# Sequence changes in a nanobody designed against a Sel1 repeat protein

The target was a Sel1 repeat family protein from unclassified Saccharibacter.

Target sequence: MENHFMKRSFLTLPLVIALTTSAAISQSLPPDDHQNVASLQSAADQGNSDAQLKLGIMYFNGQEVPQNEAKAAEWFQKSADQGDENAQKALKALFR

Starting nanobody, numbered sequentially rather than by an antibody scheme: EVQLVESGGGLVQAGGSLRLSCVASGIDLSDNWLAWYRQPPGNERDWVATIIGSITDQADSVKGRFTVSRDNAKNTLYLQMNSLEPEDTATYYCWDFDDYIWGQGTLVTVSS

Predicted complex (target, then binder):
């Protein structure tokens, strides 16, 4: 009884999952960028090299966090250690 | 022989748009860490936007209005400026972190 209905109904529920992304879109509207920094920080901690590079840029410019070149270098290094050539260039530019 | 040359500045009414260009000669911008800065009259240079690889970021004051991009085939850095406000009035400079060189600047004046 449940197996029949759930099997067919849940094949169409992917569209409902798309509707739950509208809640995520709503969450991306909040006025401050704390969520963006927190998302970037989480992704960077989990090893996402693009997030690590972006976080390094944010510390370098003082974007949404206090400017801190030492922290920028740390994040650039983590991204560079994963082979990100842009992060390698960022480190080279910082240390000349 | 190495230089960056900005262009596209001018007088524009508030709410208007401009696209700035920064053309490089003697160096290749395609892999470089690049930025736009601006100097309002009587003030210091402030950071506007950054690009490295496919990663970009913008200052809070221009977020959602300005977009930085690069055209590798033309060796050119761009700044698309929309919804301009009088406080955007400044001389705009491109900067190359890899080669440690500034452009000469292009003046943007936004009238109300």
């Amino acid at each position: 009884m449940e197996n029949h209905f759930m099997k067919r109904s849940f094949l169409t529920l992917p569209l409902v999952i798309a509707l739950t992304t509208s809640a995520a879109i709503s969450q991306s509207l909040p006025p401050d960028d704390h969520q963006n920094v927190a998302s970037l920080q989480s992704a960077a901690d989990q090893g996402n090299s693009d997030a690590q590079l972006k976080l390094g840029i944010m510390y370098f410019n003082g974007q949404e966090v206090p400017q801190n070149e030492a922290k920028a270098a740390e994040w650039f290094q983590k991204s560079a250690d994963q082979g990100d050539e842009n992060a390698q260039k960022a480190l080279k530019a910082l240390f000349r | 022989e190495v230089q960056l040359v900005e262009s596209g500045g001018g007088l524009v009414q508030a709410g208007g748009s401009l696209r700035l260009s920064c053309v490089a000669s003697g160096i290749d911008l395609s892999d470089n860490w690049l930025a736009w800065y601006r100097q309002p009259p009587g003030n210091e240079r402030d950071w506007v936007a950054t690009i490295i690889g496919s990663i970009t970021d913008q200052a809070d004051s221009v977020k959602g209005r300005f977009t930085v991009s690069r055209d590798n085939a033309k060796n050119t850095l761009y700044l698309q400026m929309n919804s301009l406000e009088p406080e955007d009035t400044a001389t705009y400079y491109c900067w190359d972190f890899d080669d440690y060189i500034w452009g000469q600047g292009t003046l943007v004046t936004v009238s109300s």

All structures and binding outcomes described here are computed predictions, with no affinity measurements behind them.

(1) F97E was predicted to bind worse than the starting design, which remained the incumbent. F97, in the binder's CDR3, had rested against target F60, and the variant could not be placed reliably on the target. A carboxylate is costly to withdraw from water and probably made an unsuitable neighbour for that aromatic ring.

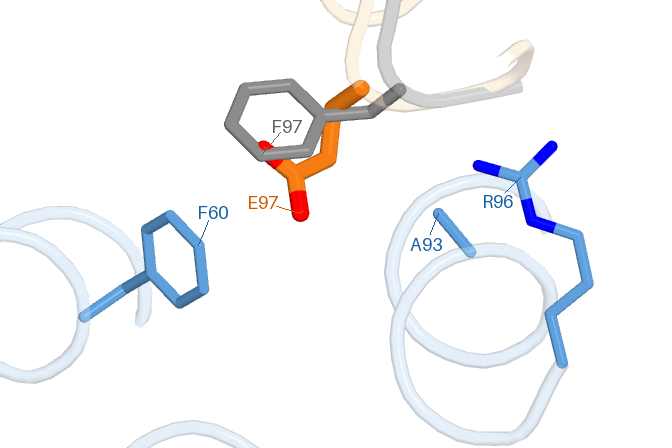
F97E beside target F60, A93 and R96, with the old side chain in gray, the new one in orange and target residues in blue. These views use one predicted model apiece and draw its polar contacts as dashes; the text follows the consensus of the predictions, so the two can differ.

(2) I52Y/F97D was a far poorer predicted binder and was discarded. In the incumbent, I52 of CDR2 lay against target N86 and F97 against target F60. The variant gave no dependable complex. Aspartate again brought a negative charge to position 97, and tyrosine may have been too bulky at 52, but the two effects could not be separated.

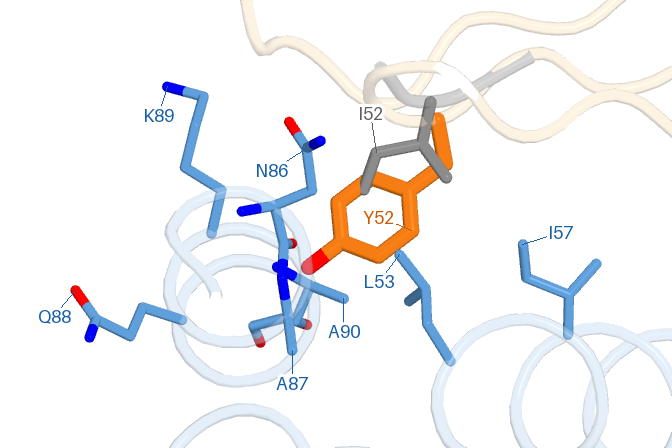
I52Y near target L53, I57, N86, K89 and A90, with the variant overlaid on the incumbent's pose.

(3) I55T was predicted to diminish binding, so the starting design stood. This CDR2 isoleucine had contacted D50, L53 and K54 on a target helix. Threonine keeps the branched shape but is smaller and more polar. With the variant's binding mode unresolved, there were no new contacts to explain the loss.

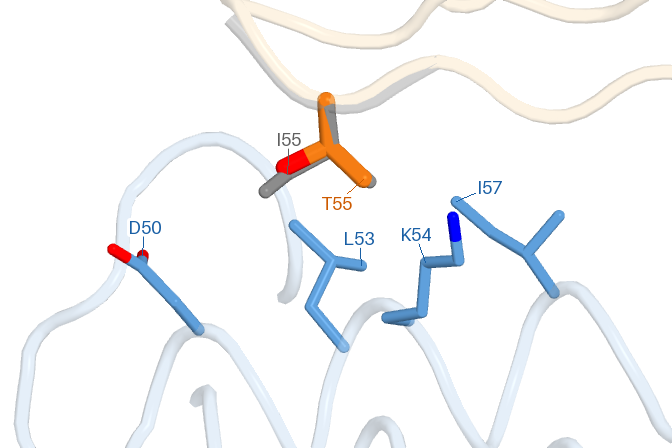
I55T overlaid on the incumbent's pose, with target D50, L53, K54 and I57.

(4) T50H was predicted to bind far worse and was not kept. The small CDR2 threonine had sat against target I57, and no credible arrangement emerged with histidine in its place. A larger, polar ring plausibly fitted badly so close to this aliphatic side chain.

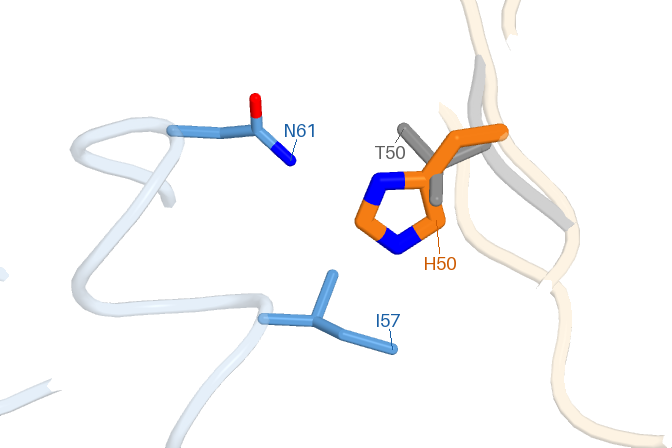
T50H next to target I57 and N61, with the variant superimposed on the incumbent's pose.

(5) D57M was predicted to boost binding greatly, and the variant became the incumbent. The CDR2 aspartate had made only glancing contact with target K54, I57, M58 and Q63. With methionine the binder changed position, and the new side chain settled against target K54, I57 and M58. Those last two residues, together with the hydrocarbon stem of the lysine, offer a largely nonpolar surface. A flexible, uncharged side chain probably covered it better than a short carboxylate, despite the positive charge on K54.

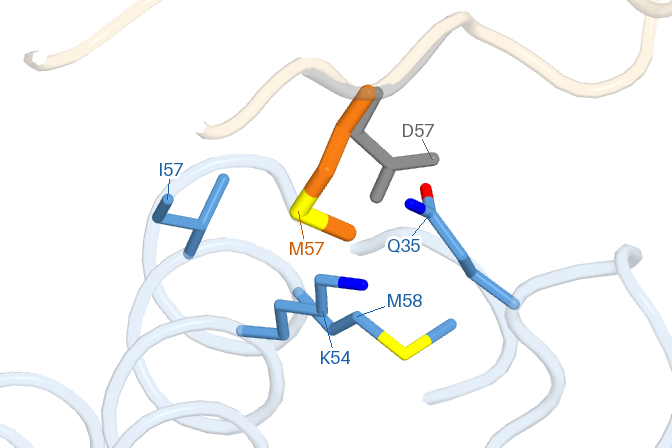
D57M among target Q35, K54, I57 and M58, with the old binder laid onto the new pose.

(6) W33R/Q58Y was a much poorer predicted binder than the D57M incumbent and was dropped. W33 in CDR1 had engaged a hydrophobic patch formed by target F60, F76, A90 and A93, while Q58 in CDR2 shared a backbone hydrogen bond with target Q63. The variant had no well-defined placement. Arginine seemed ill suited to that patch, although the tyrosine could also have contributed.

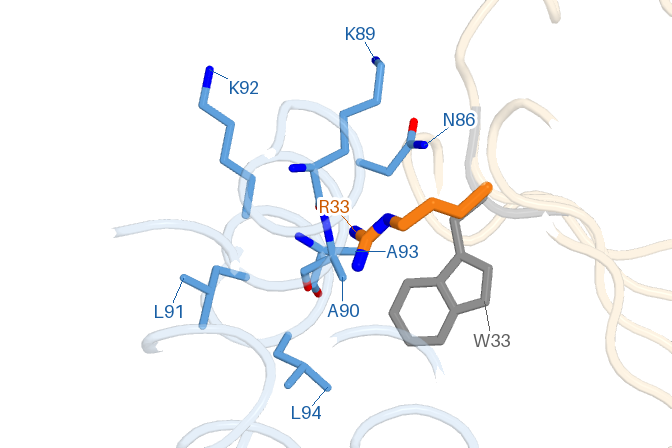
W33R overlaid on the incumbent's pose, near target N86, K89, A90, A93 and L94.

(7) With N32Y/G53H, predicted binding was sharply diminished, and the incumbent stayed. N32 in CDR1 had only brushed target K89, as G53 in CDR2 had target N86. No trustworthy complex was obtained with rings at both sites. Crowding was one possible cause and altered loop shape another, since glycine permits backbone angles that other residues disfavor.

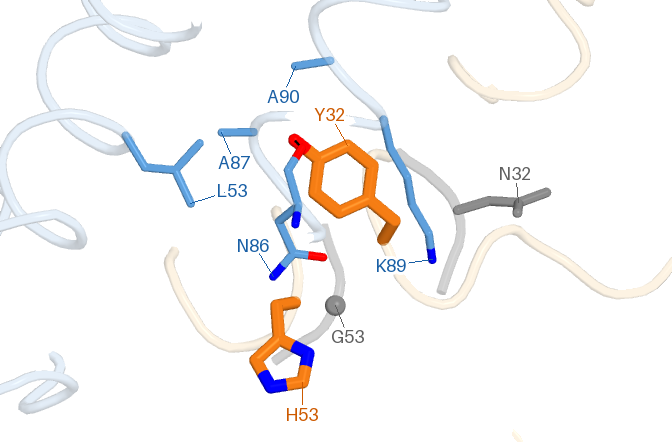
N32Y/G53H with target L53, N86, A87, K89 and A90.

(8) G53N/Y100L was predicted to bind worse and was set aside. Asparagine turned the marginal CDR2 contact with target N86 into close packing and a hydrogen bond. The binder also moved, and its D31 gained a backbone hydrogen bond to target K89. In CDR3, however, leucine scarcely reached target R96, against which Y100 had rested. Either the weakening of that contact or the loss of glycine's flexibility may have outweighed the new bonds.

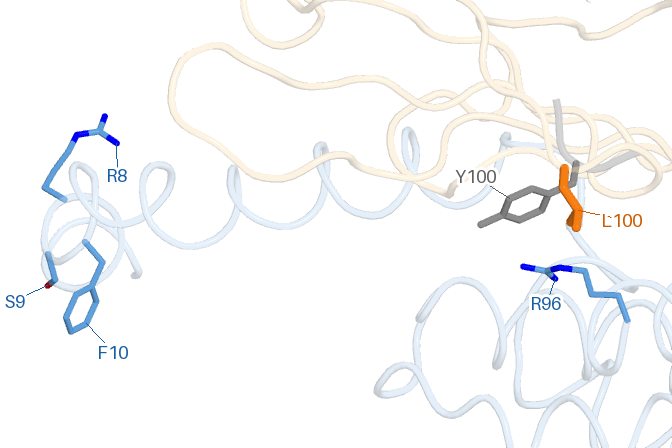
Y100L with target R96, R8, S9 and F10.

(9) I55T/T56I was a better predicted binder, and both CDR2 changes were carried forward with M57. T55 contacted target L53 and K54 just as isoleucine had, and position 56 made no persistent target contact before or after. The gains lay elsewhere: framework Y37 met target N61, and binder I52 and D98 formed backbone hydrogen bonds to target N86 and R96, respectively. This suggested an indirect effect on how the loops sat. I55T alone had been unfavorable in variant 3, but both I56 and M57 were absent then, so the reversal could not be assigned to one residue.

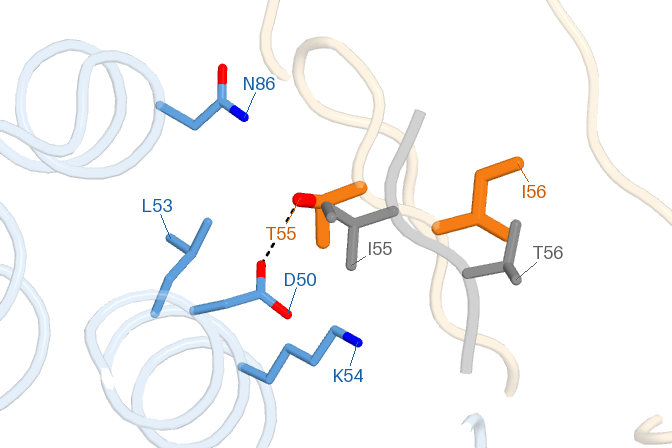
I55T/T56I beside target D50, L53, K54 and N86.

(10) M57Q/D99N left predicted binding about the same, and the incumbent was retained. Glutamine kept methionine's contacts with target I57 and M58 but not K54, while N99 in CDR3 lost a faint contact with target R96. In the shifted complex, binder D31 gained a salt bridge to target K89 and framework W47 reached target M58. Binder Y37 and I52 gave up contacts with target N61 and N86, respectively. These exchanges may have balanced, and a long, neutral polar side chain appeared tolerable at binder position 57.

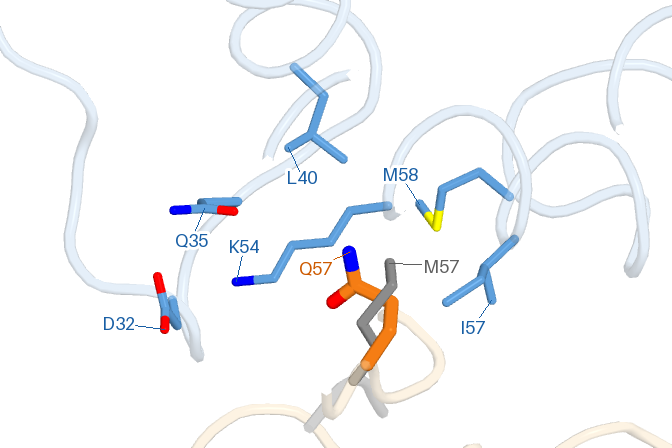
M57Q with target Q35, L40, K54, I57 and M58.

(11) W33E/F97Y was predicted to bind far worse and was rejected. Both original residues had touched target F60, with W33 also covering target F76, A90 and A93. The variant's position on the target was uncertain. Glutamate was a likely mismatch for this nonpolar patch, but the pair did not reveal how much each change cost.

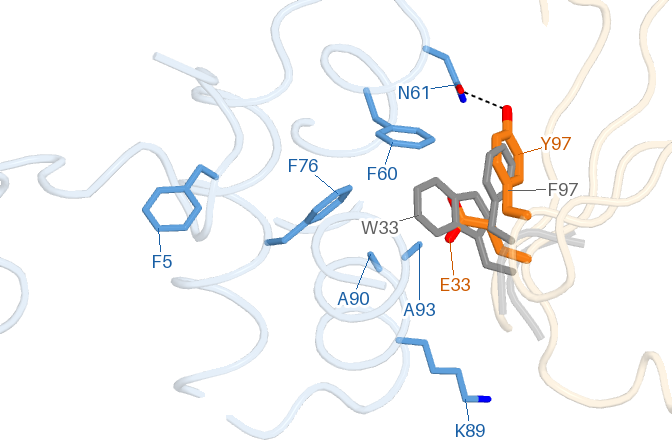
W33E/F97Y near target F60, N61, F76, A90 and A93.

(12) T50W/D99Y greatly diminished predicted binding, leaving the incumbent in place. Binder T50 had adjoined target I57, whereas D99 only grazed target R96, and the variant yielded no reliable binding mode. As with histidine in variant 4, a ring at position 50 may have lacked room, though an effect of the CDR3 tyrosine could not be excluded.

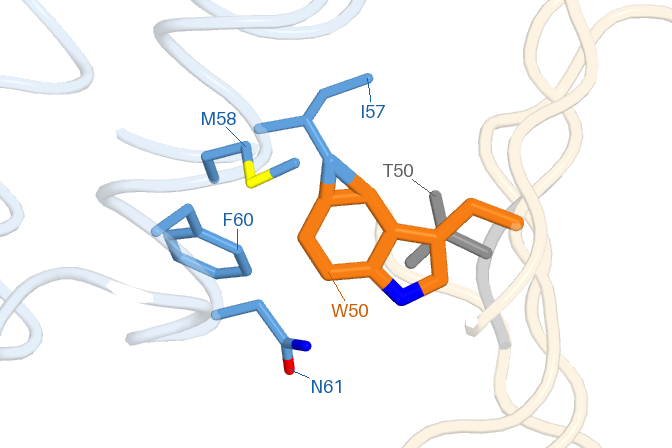
T50W beside target I57, M58, F60 and N61.

(13) F97Y alone was a far poorer predicted binder and was not adopted. Tyrosine still lay against target F60, but binder Y37 lost both its hydrogen bond and its packing with target N61, and T50 parted from target I57. Framework D60 gained a hydrogen bond to target Q63. The added hydroxyl was apparently hard to accommodate without disturbing other contacts. The result also meant that the outcome of variant 11 could not be blamed on W33E alone.

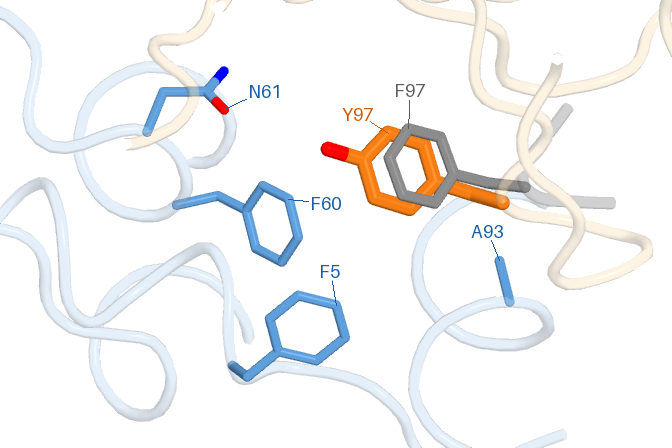
F97Y with target F5, F60, N61 and A93.

(14) T55R was predicted to bind worse, and threonine was kept. Arginine preserved the contacts with target L53 and K54 and added salt bridges to target D50 and D84. Nearby, binder I52 gained contact with target L53 but lost target A90 and its backbone hydrogen bond to N86, while binder Y37 lost its packing against target N61. Surface salt bridges often yield little net energy, and these may not have repaid the disturbance caused by the long side chain.

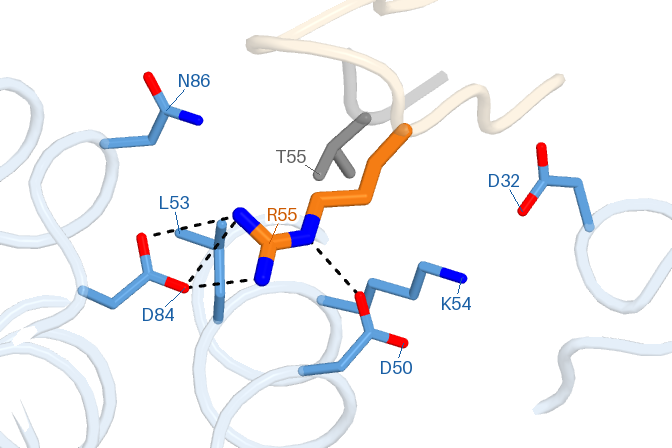
T55R among target D50, L53, K54, D84 and N86.

(15) W33Y/D98E was predicted to diminish binding severely and went no further. Tyrosine retained target A90 and A93 but not the aromatic F60 and F76. In CDR3, glutamate touched target K89 without D98's salt bridge to it or its backbone hydrogen bond to target R96. The binder shifted, gaining hydrogen bonding from D60 to target Q63 while losing the packing of Y37 with target N61 and of I52 with target A90. The smaller ring seemed unable to span the patch that tryptophan had covered, although both changes removed interactions.

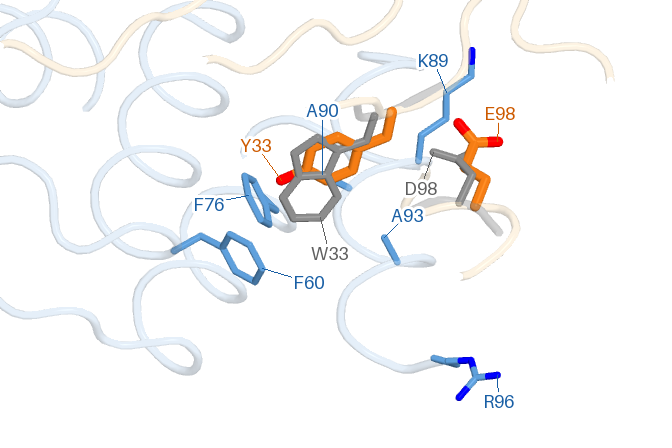
W33Y/D98E with target F60, F76, K89, A90, A93 and R96.

(16) M57S/D98E was a poorer predicted binder, so the incumbent stood. Serine reached only I57 of the target's K54, I57 and M58 surface. E98 again lacked aspartate's polar bonds and merely skimmed target K89, A93 and R96. Elsewhere, binder D31 met target K89, and I52 exchanged target A90 for I57. Serine was probably too short to cover its site, and glutamate's extra methylene may have misplaced its charge; either could account for the result.

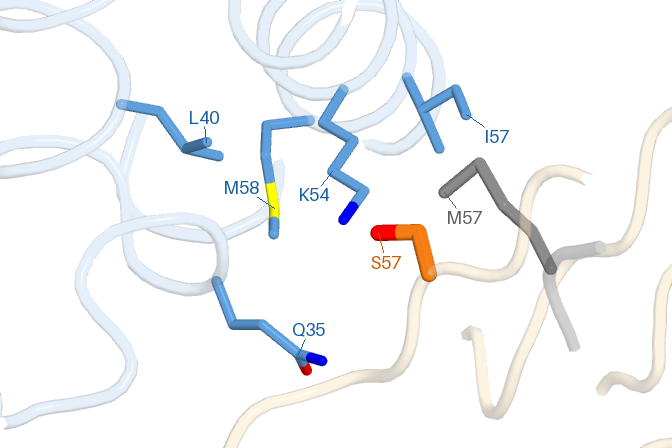
M57S near target Q35, L40, K54, I57 and M58.

(17) G53Y was predicted to diminish binding and was discarded. The ring lay against target N86 and K89, where glycine had hardly met N86. However, binder I52 lost target A90, T55 lost target K54, and D98 lost its salt bridge to target K89. Filling this CDR2 position appeared to add local contact at the expense of the surrounding fit.

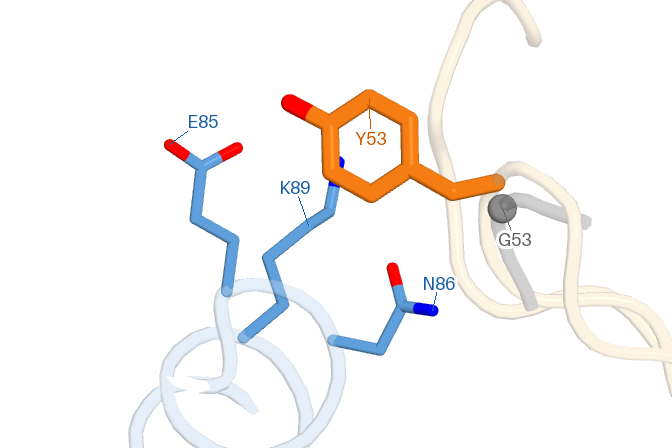
G53Y beside target E85, N86 and K89.

(18) T55L/F97A was predicted to bind better and became the incumbent. Leucine kept target L53 and K54 and extended to N86, while alanine gave up target F60 and only lightly touched A93 and R96. As the binder repositioned, its D31 met target K89, I52 met target I57, and S54 gained a backbone hydrogen bond to target N86. It lost I52's backbone bond to that residue, T50's packing with target I57 and D98's salt bridge to target K89. Leucine may have improved nonpolar coverage while the small, neutral alanine allowed the binder to resettle, but neither change was tested alone.

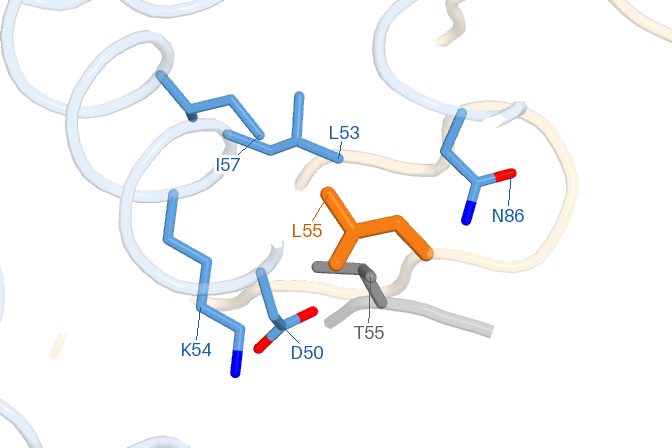
T55L with target D50, L53, K54, I57 and N86.

(19) T50S/S54F was a much poorer predicted binder and was not retained. Serine at 50, like threonine, made only slight contact with target I57 and N61. Phenylalanine at 54 lost both the side-chain and backbone hydrogen bonds that serine had made to target N86. In the altered pose, binder I52 regained its backbone bond to target N86 and D98 its salt bridge to target K89, but D31 lost K89, and W47 and I52 both lost target I57. The loss of S54's bonds was a plausible cause, although T50S may have shared in the effect.

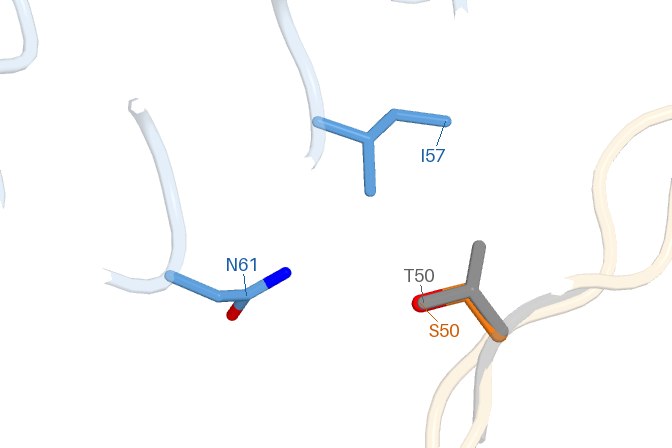
T50S near target I57 and N61, with the old binder superimposed on the new pose.

The best design overall was variant 18, which differed from the start by I55L/T56I/D57M/F97A. It was predicted to bind far better than the starting nanobody, and its interface was modelled with confidence.

Final sequence: EVQLVESGGGLVQAGGSLRLSCVASGIDLSDNWLAWYRQPPGNERDWVATIIGSLIMQADSVKGRFTVSRDNAKNTLYLQMNSLEPEDTATYYCWDADDYIWGQGTLVTVSS

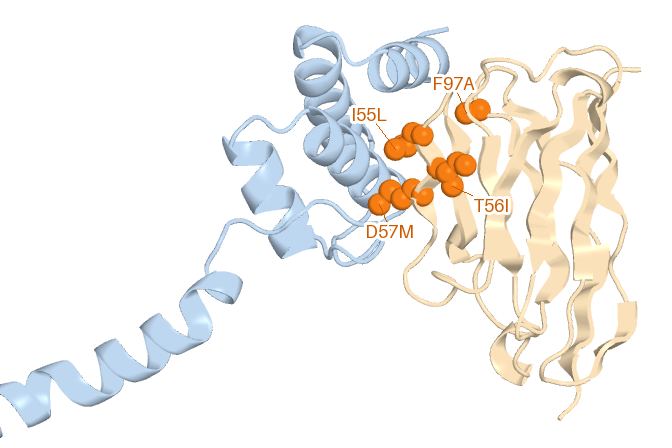
The whole final complex, with the target in pale blue, the binder in pale orange and the side chains that differ from the start as orange spheres.

The predictions favored a binder that covered two largely nonpolar areas of the target. Binder W33 spanned the first, comprising target F60, F76, A90, A93 and L94, with W95 also meeting F60. Every replacement of W33 fared much worse, though always alongside a second change. The other area, target L53, K54, I57 and M58, was covered by binder I52, L55 and M57, supported by framework W47. The clearest single gain came from a long, uncharged side chain at binder position 57. At 55, leucine suited the final design, threonine gave mixed results, and arginine was unfavorable.

Polar contacts completed the favored interface. Binder Y37 and S54 supplied hydrogen bonds to target N61 and N86, while binder K63 and D98 formed salt bridges with target D33 and K92, respectively. Aspartate was the better-supported choice at 98, since both paired changes containing glutamate lost ground.

The predictions argued against rings at binder position 50, replacement of G53, and acidic residues or tyrosine at 97, where alanine was accommodated together with L55. Added contacts were a poor guide on their own: T55R and G53Y each gained interactions locally, lost others elsewhere, and were predicted to bind worse.